The starting design was a 67-residue minibinder, two helices preceded by an N-terminal loop, set against an ADF-H domain-containing protein from Spiruromorpha.

Target sequence: MLIKGLFLPIFDWTVHGAVEMGTLKICAVPADVKDELERFRFSRKRSTNALILKIDPVKQLIVLDRKLENCDPSVISDELPVQQPRYIVISYERVHDDGRLSYPLCLILYSPPGCCPQLRVMYAGSRNNLAKECQLNKNLEIREADELTKELLESKL

Starting design: DDFEDLTEEEKKFAKRLINFRKKFRNFAKKKIKELKKQGGSSEEELEKLIEELMEIYEFLMRGLLAQ

Computed backbone of the complex, before any changes:
């Protein structure tokens, strides 16, 4: 039984947290966000695209904040709040030395130094579960929005 | 890596949050079981109870976050 547009985190993340006592998991990924992540992963768009996700700290839910299509990393960086964390799921259009294009996927935790400690806990604690839900094997952390650059992505992806 | 940079205070908050969630889940399960024991609980009555439980959860969670 699901309330439309609302996931019930107390049934999922409470059980999940107990099973993962060695790995801290705090926030749930609701079904609508899972669907968006799946669509993003399979979109086959030939551009750099991103989803910016945030945590609702009262509900412990990961929610979609912004969708960005055909975007430069600086555009993504400009959307990041100064003192609030975010997750960024990026499909980065990479031009290789031989001219070949690829679209590596990456999860980025933006964790600015001025953010609320309780939010820092929630983002850190939910990162691995979100990566699992995205089926992503690459995951990065940045502390400053201006670290999100083409140079960073090409060095890590 | 996720928790390597957390302070001991932040780790304590994580434990309090997990414990709160466990206790609330048990409370919610008890309330749902009590509703079903009253005989003939409808989907509508169950949905109402879950909405009320979520309101209580959010209220208590705001209190936890305000500490």
């Amino acid at each position: 039984m699901l309330i439309k547009g609302l996931f019930l985190p107390i049934f999922d993340w409470t059980v999940h947290g107990a099973v993962e006592m060695g790995t801290l998991k705090i926030c749930a990924v609701p079904a609508d966000v899972k669907d968006e992540l799946e669509r993003f992963r399979f979109s086959r768009k030939r551009s750099t695209n991103a989803l910016i996700l945030k945590i609702d700290p009262v509900k412990q839910l990961i929610v979609l904040d912004r969708k960005l299509e055909n975007c430069d990393p600086s555009v993504i960086s400009d959307e990041l709040p100064v003192q609030q964390p975010r997750y960024i799921v990026i499909s980065y259009e990479r031009v290789h030395d031989d001219g070949r294009l690829s679209y590596p996927l990456c999860l980025i935790l933006y964790s600015p130094p001025g953010c609320c400690p309780q939010l820092r806990v929630m983002y850190a604690g939910s990162r691995n579960n979100l990566a699992k839900e995205c089926q992503l094997n690459k995951n990065l952390e940045i502390r400053e929005a201006d670290e999100l650059t083409k140079e960073l992505l090409e060095s890590k992806l | 890596d996720d928790f390597e940079d957390l302070t001991e205070e932040e780790k304590k908050f994580a434990k309090r949050l997990i414990n709160f969630r466990k206790k609330f889940r048990n409370f919610a399960k008890k309330k749902i079981k009590e509703l079903k024991k009253q005989g003939g609980s409808s989907e509508e009555e169950l949905e109402k109870l879950i909405e009320e439980l979520m309101e209580i959860y959010e209220f208590l969670m705001r209190g936890l976050l305000a500490q």

The binder's loop and early first helix lay against the target's L24 and a helical stretch around V121, where binder E10 formed a salt bridge with target R120. Further along, binder R21 hydrogen-bonded to the backbone of target K25 and I26. The second helix ran from the target's N-terminal residues to its V58, K59 and Q60. All structures and outcomes described here were computed, and none was confirmed by experiment.

## Round 1: L6H

Replacing the binder's loop leucine with histidine, L6H, was expected to give a much weaker binder. The leucine had packed against target V121, whereas histidine only grazed A124. A polar ring probably made a poor cover for this hydrophobic spot, and the starting design remained the current lead.

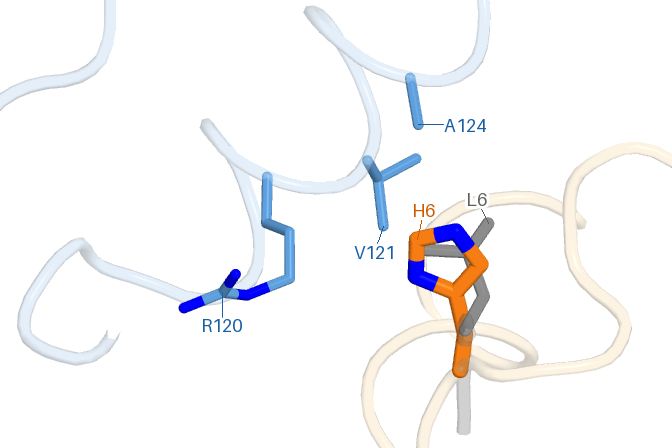
L6H near target R120, V121 and A124, with the old side chain gray, the new one orange and target residues blue. Here and below, any dashes link polar atoms that lie close in one sampled model; the text counts only contacts that most of the models share.

## Round 2: D2P and I50L

With D2P and I50L together, the design was expected to be a stronger binder. In the loop, proline traded aspartate's contact with target A124 and hydrogen bond to N128 for packing on L24. In the second helix, isoleucine had rested on target L8, while leucine reached M1, I3 and F11. Better nonpolar packing at either site could explain the gain. Both replacements were carried forward in the current lead.

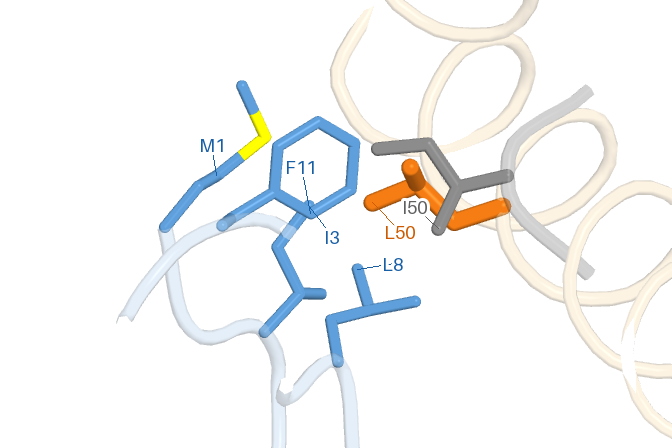
I50L with target M1, I3, L8 and F11.

## Round 3: P2R and Y57L

The pairing of P2R and Y57L was expected to be a much weaker binder, and no reliable pose emerged. Proline had lain against target L24, and the second helix's tyrosine had packed on target I10 and Q60 while hydrogen-bonding to the latter. Leucine cannot make that side-chain bond, but the arginine may also have been responsible.

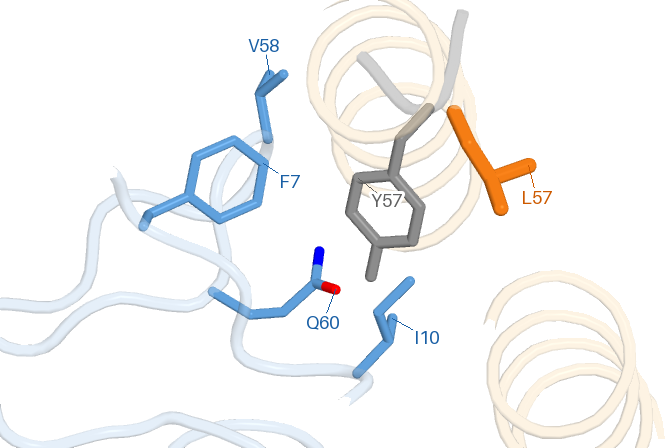
Y57L laid onto the earlier design's pose, with target F7, I10, V58 and Q60.

## Round 4: F13Y and R21E

Two replacements in the first helix, F13Y and R21E, were expected to make a much weaker binder. Tyrosine kept phenylalanine's contacts with target Q118 and V121 but lost M122. Glutamate gave up arginine's hydrogen bond to the target's I26 backbone and only brushed I10, I26 and Q60. Binder Y57 also lost its bond to Q60. Either the added hydroxyl or a poorly partnered negative charge could have been costly.

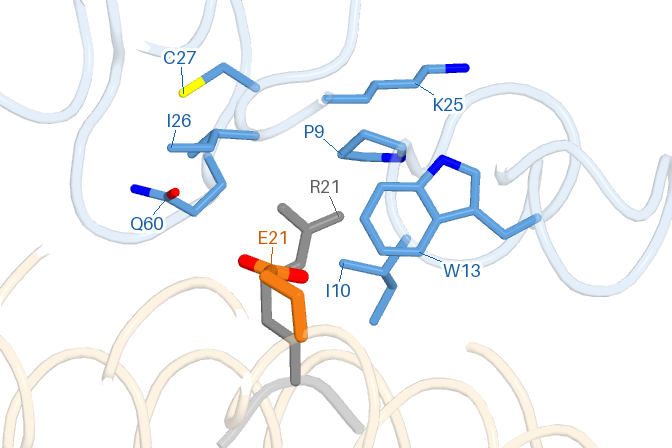
R21E among target P9, I10, W13, K25, I26, C27 and Q60.

## Round 5: E51K and M54D

Changing the second helix with E51K and M54D was also expected to yield a much weaker binder, one that could not be placed with confidence. Binder E51 had no consistent contact, whereas M54 had packed against the target's L6 and F7. An aspartate facing those hydrophobic residues was the likelier problem, though it was not tested alone.

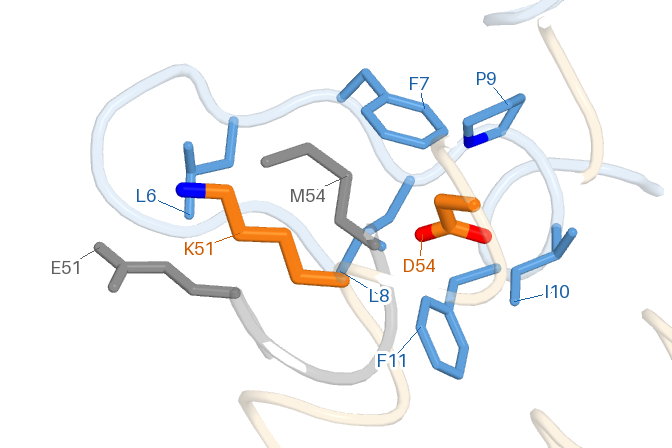
M54D and E51K laid onto the earlier design's pose, with target L6, F7, L8, P9, I10 and F11.

## Round 6: L6F

The L6F variant was expected to be a weaker binder than the current lead. Leucine had packed on target R120 and V121, while phenylalanine lay against L24, V121 and A124. Binder F3 lost target A124 and G125, and binder E10 lost P117, suggesting that in this design the larger ring displaced its neighbours.

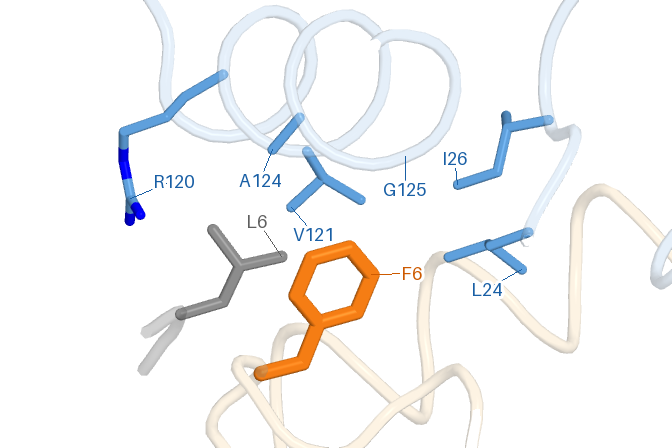
L6F with target L24, I26, R120, V121, A124 and G125.

## Round 7: L50M

L50M left the expected binding essentially unchanged. Methionine kept leucine's contacts with target M1 and F11 and let go of I3. This second-helix site appeared to accept either hydrophobic side chain, and leucine was retained.

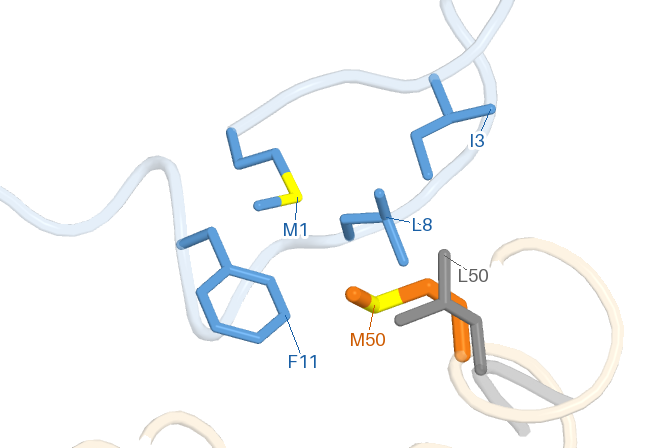
L50M beside target M1, I3, L8 and F11.

## Round 8: E10Q

Removing a charge from the first helix with E10Q was expected to produce a weaker binder. Glutamine still packed on target P117 and V121 and added a hydrogen bond to the P117 backbone, but the salt bridge with R120 was gone. The neutral bond apparently did not make up for the charge pair.

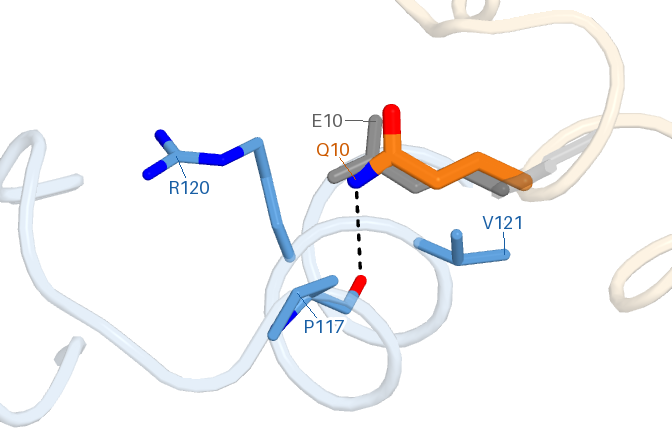
E10Q with target P117, R120 and V121.

## Round 9: A28I

After A28I, in the first helix, the design was expected to bind about as well as the current lead. Alanine had packed on target F11, whereas isoleucine made only a glancing contact with F7. The extra bulk found no evident use and was not adopted.

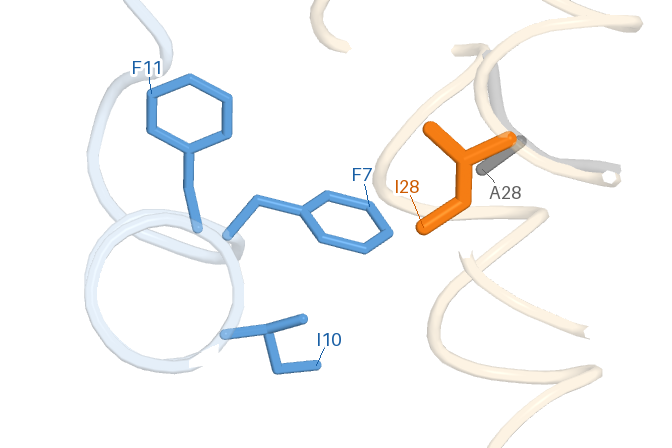
A28I near target F7, I10 and F11.

## Round 10: F3M

The loop replacement F3M was expected to give a weaker binder. Phenylalanine had spanned target L24, I26, A124 and G125, and methionine held only L24. A broad ring seemed better suited than a flexible chain to bridging these two segments of the target.

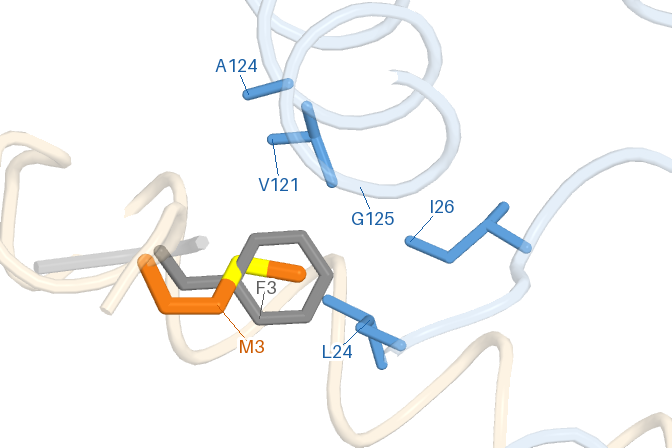
F3M with target L24, I26, V121, A124 and G125.

## Round 11: F3D and E10Q

Combining F3D with E10Q was expected to make a much weaker binder, with no dependable pose. The pair removed both the ring on the target's L24 patch and the charge that met R120. Since E10Q alone had cost less, aspartate at a nonpolar site probably added to the loss.

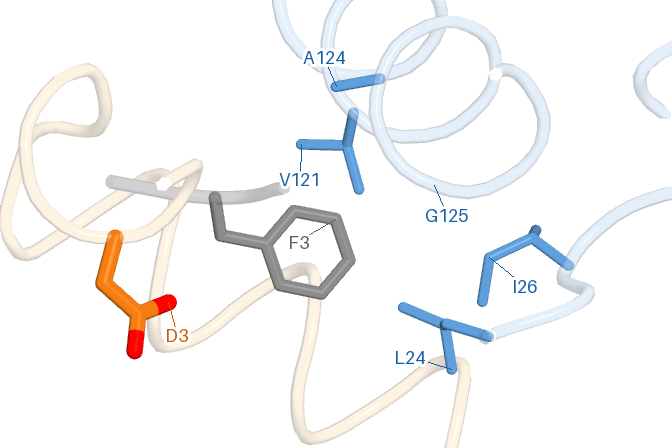
F3D laid onto the earlier design's pose, with target L24, I26, V121, A124 and G125.

## Round 12: F13L

On its own, F13L was expected to result in a much weaker binder. Like the earlier tyrosine, leucine kept target Q118 and V121 but missed M122. Hydrophobicity alone was evidently not enough, and the fit may have depended on phenylalanine's size and flat shape.

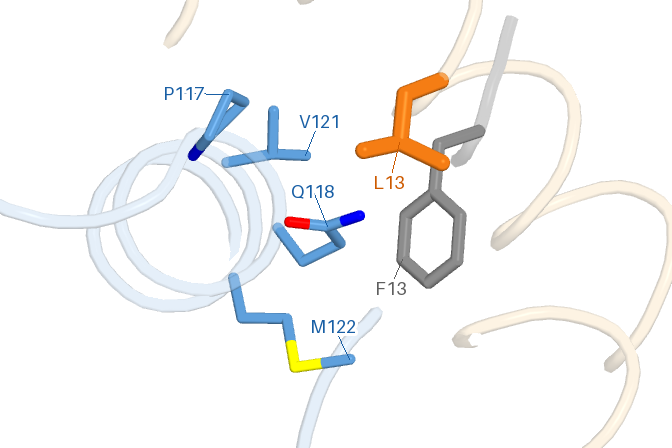
F13L against target P117, Q118, V121 and M122.

## Round 13: A14G

A weaker binder was expected from A14G. Alanine and glycine each made only marginal contact with target V121, so the local contacts did not explain the result. Glycine's flexibility may have made the first helix less stable.

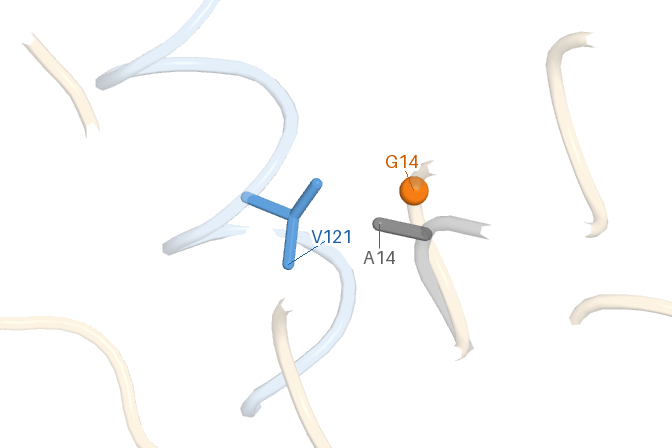
A14G near target V121.

## Round 14: R21N

With R21N, the design was expected to be a stronger binder. Arginine had hydrogen-bonded to the target's I26 backbone, while the shorter asparagine bonded to Q60, and binder Y57 gained packing on target K59. A compact, neutral amide plausibly suited this spot better than a long charged side chain. The variant became the current lead.

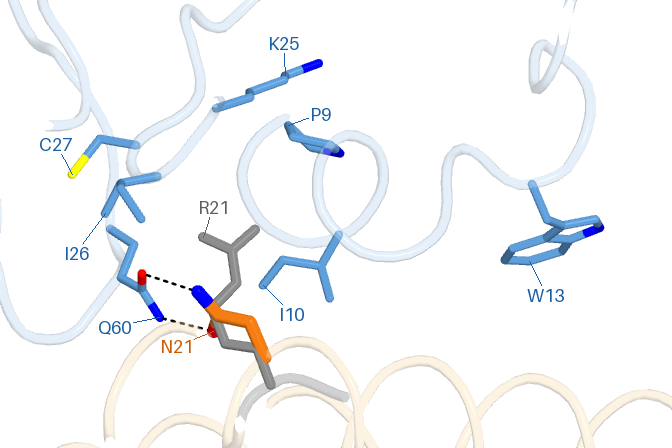
R21N among target P9, I10, W13, K25, I26, C27 and Q60.

## Round 15: L6F and K22I

L6F together with K22I was expected to bind much as the current lead did. Phenylalanine preserved leucine's packing on target R120 and V121 and added A124. In the first helix, lysine had no lasting contact, and isoleucine scarcely reached target G17. Neither replacement was kept.

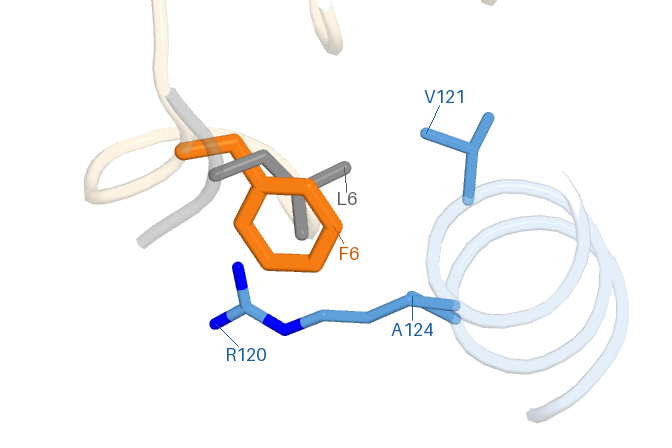
L6F with target R120, V121 and A124.

## Round 16: S41G and M54T

S41G and M54T brought no real change in expected binding and were not carried forward. Binder position 41, in the loop between the helices, made no steady contact either way. Threonine lost methionine's packing on target F7 and just skimmed F11, while binder E58 formed a salt bridge with target K59. Position 54 thus seemed able to accept a smaller uncharged residue.

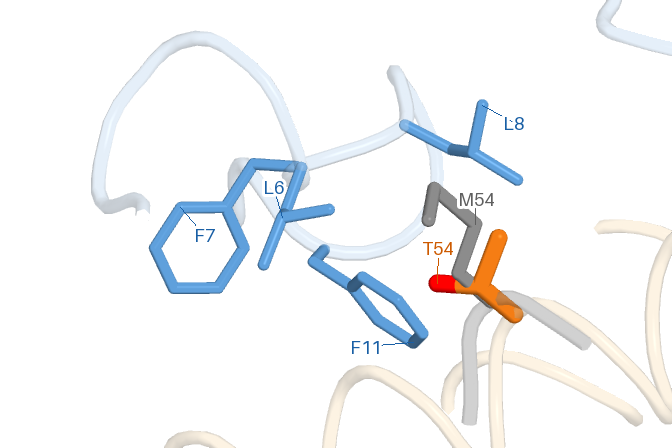
M54T near the target's L6, F7, L8 and F11.

## Round 17: L6F

Tried alone on the design carrying N21, L6F was expected to be neither a stronger nor a weaker binder. The ring kept leucine's contacts with target R120 and V121 and added A124, and binder F3 gained V121 without the losses seen in round 6. The effect of phenylalanine apparently depended on the rest of the design. Leucine stayed.

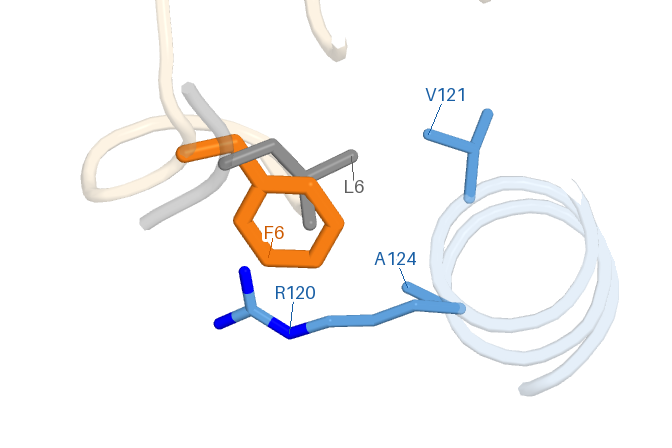
L6F beside target R120, V121 and A124.

## Round 18: L6F and E58H

L6F with E58H was expected to bind about as strongly as the current lead. Phenylalanine again added target A124 to leucine's contacts, and in the second helix histidine packed on target V58 and K59 as glutamate had. A negative charge at binder position 58 therefore seemed dispensable. The current lead was unchanged.

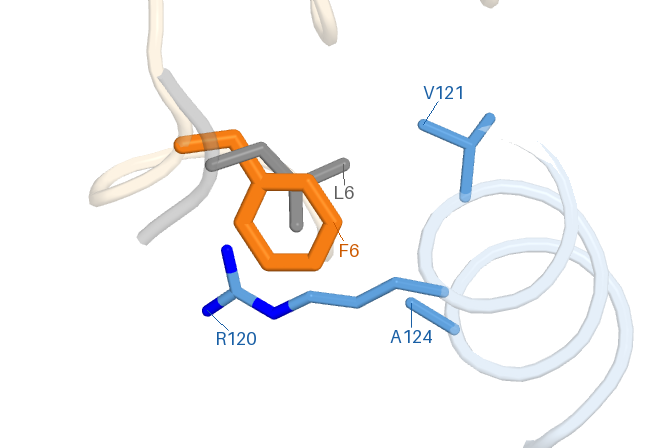
L6F against target R120, V121 and A124.

## The final design

The best design overall came from round 14 and carried D2P, I50L and R21N. Its interface was predicted with confidence, and it was expected to be a much stronger binder than the starting design.

Final design: DPFEDLTEEEKKFAKRLINFNKKFRNFAKKKIKELKKQGGSSEEELEKLLEELMEIYEFLMRGLLAQ

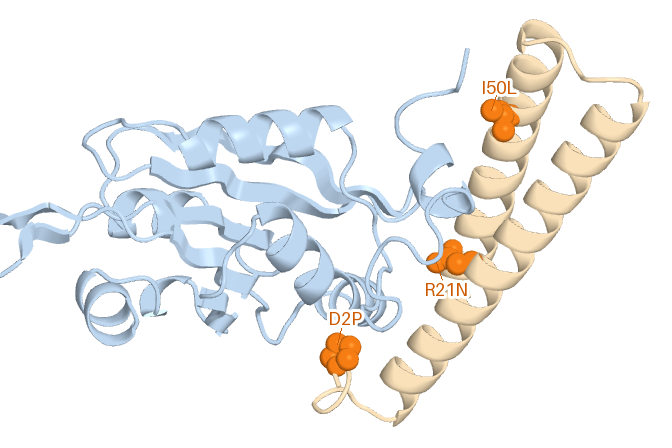
The whole final complex, with the target pale blue, the binder pale orange and side chains that differ from the start as orange spheres.

## What the target wanted

The predictions favored close nonpolar cover of the target's L24 and the helix around V121. That meant phenylalanine at binder positions 3 and 13 and leucine at 6, where phenylalanine at best broke even. The preference for F13 was not fully explained by its contacts, since binder L17 covered target M122 in the final design and F13 no longer did. They also favored glutamate at binder position 10 to pair with target R120, alanine over glycine at 14, and a short neutral hydrogen-bonding residue at 21, where asparagine met target Q60.

Along the second helix, leucine or methionine suited position 50, facing the target's hydrophobic N-terminal region. Binder Y57 bonded to target Q60, and binder M61, R62 and L65 packed around target V58, although none of these was changed in isolation. Binder positions 22, 28, 41 and 58 tolerated the replacements tried.

The predictions argued against histidine at binder position 6, methionine at 3, leucine at 13 and loss of the charge at 10. Acidic residues at 3, 21 or 54 also looked best avoided, though each was tried only alongside another replacement.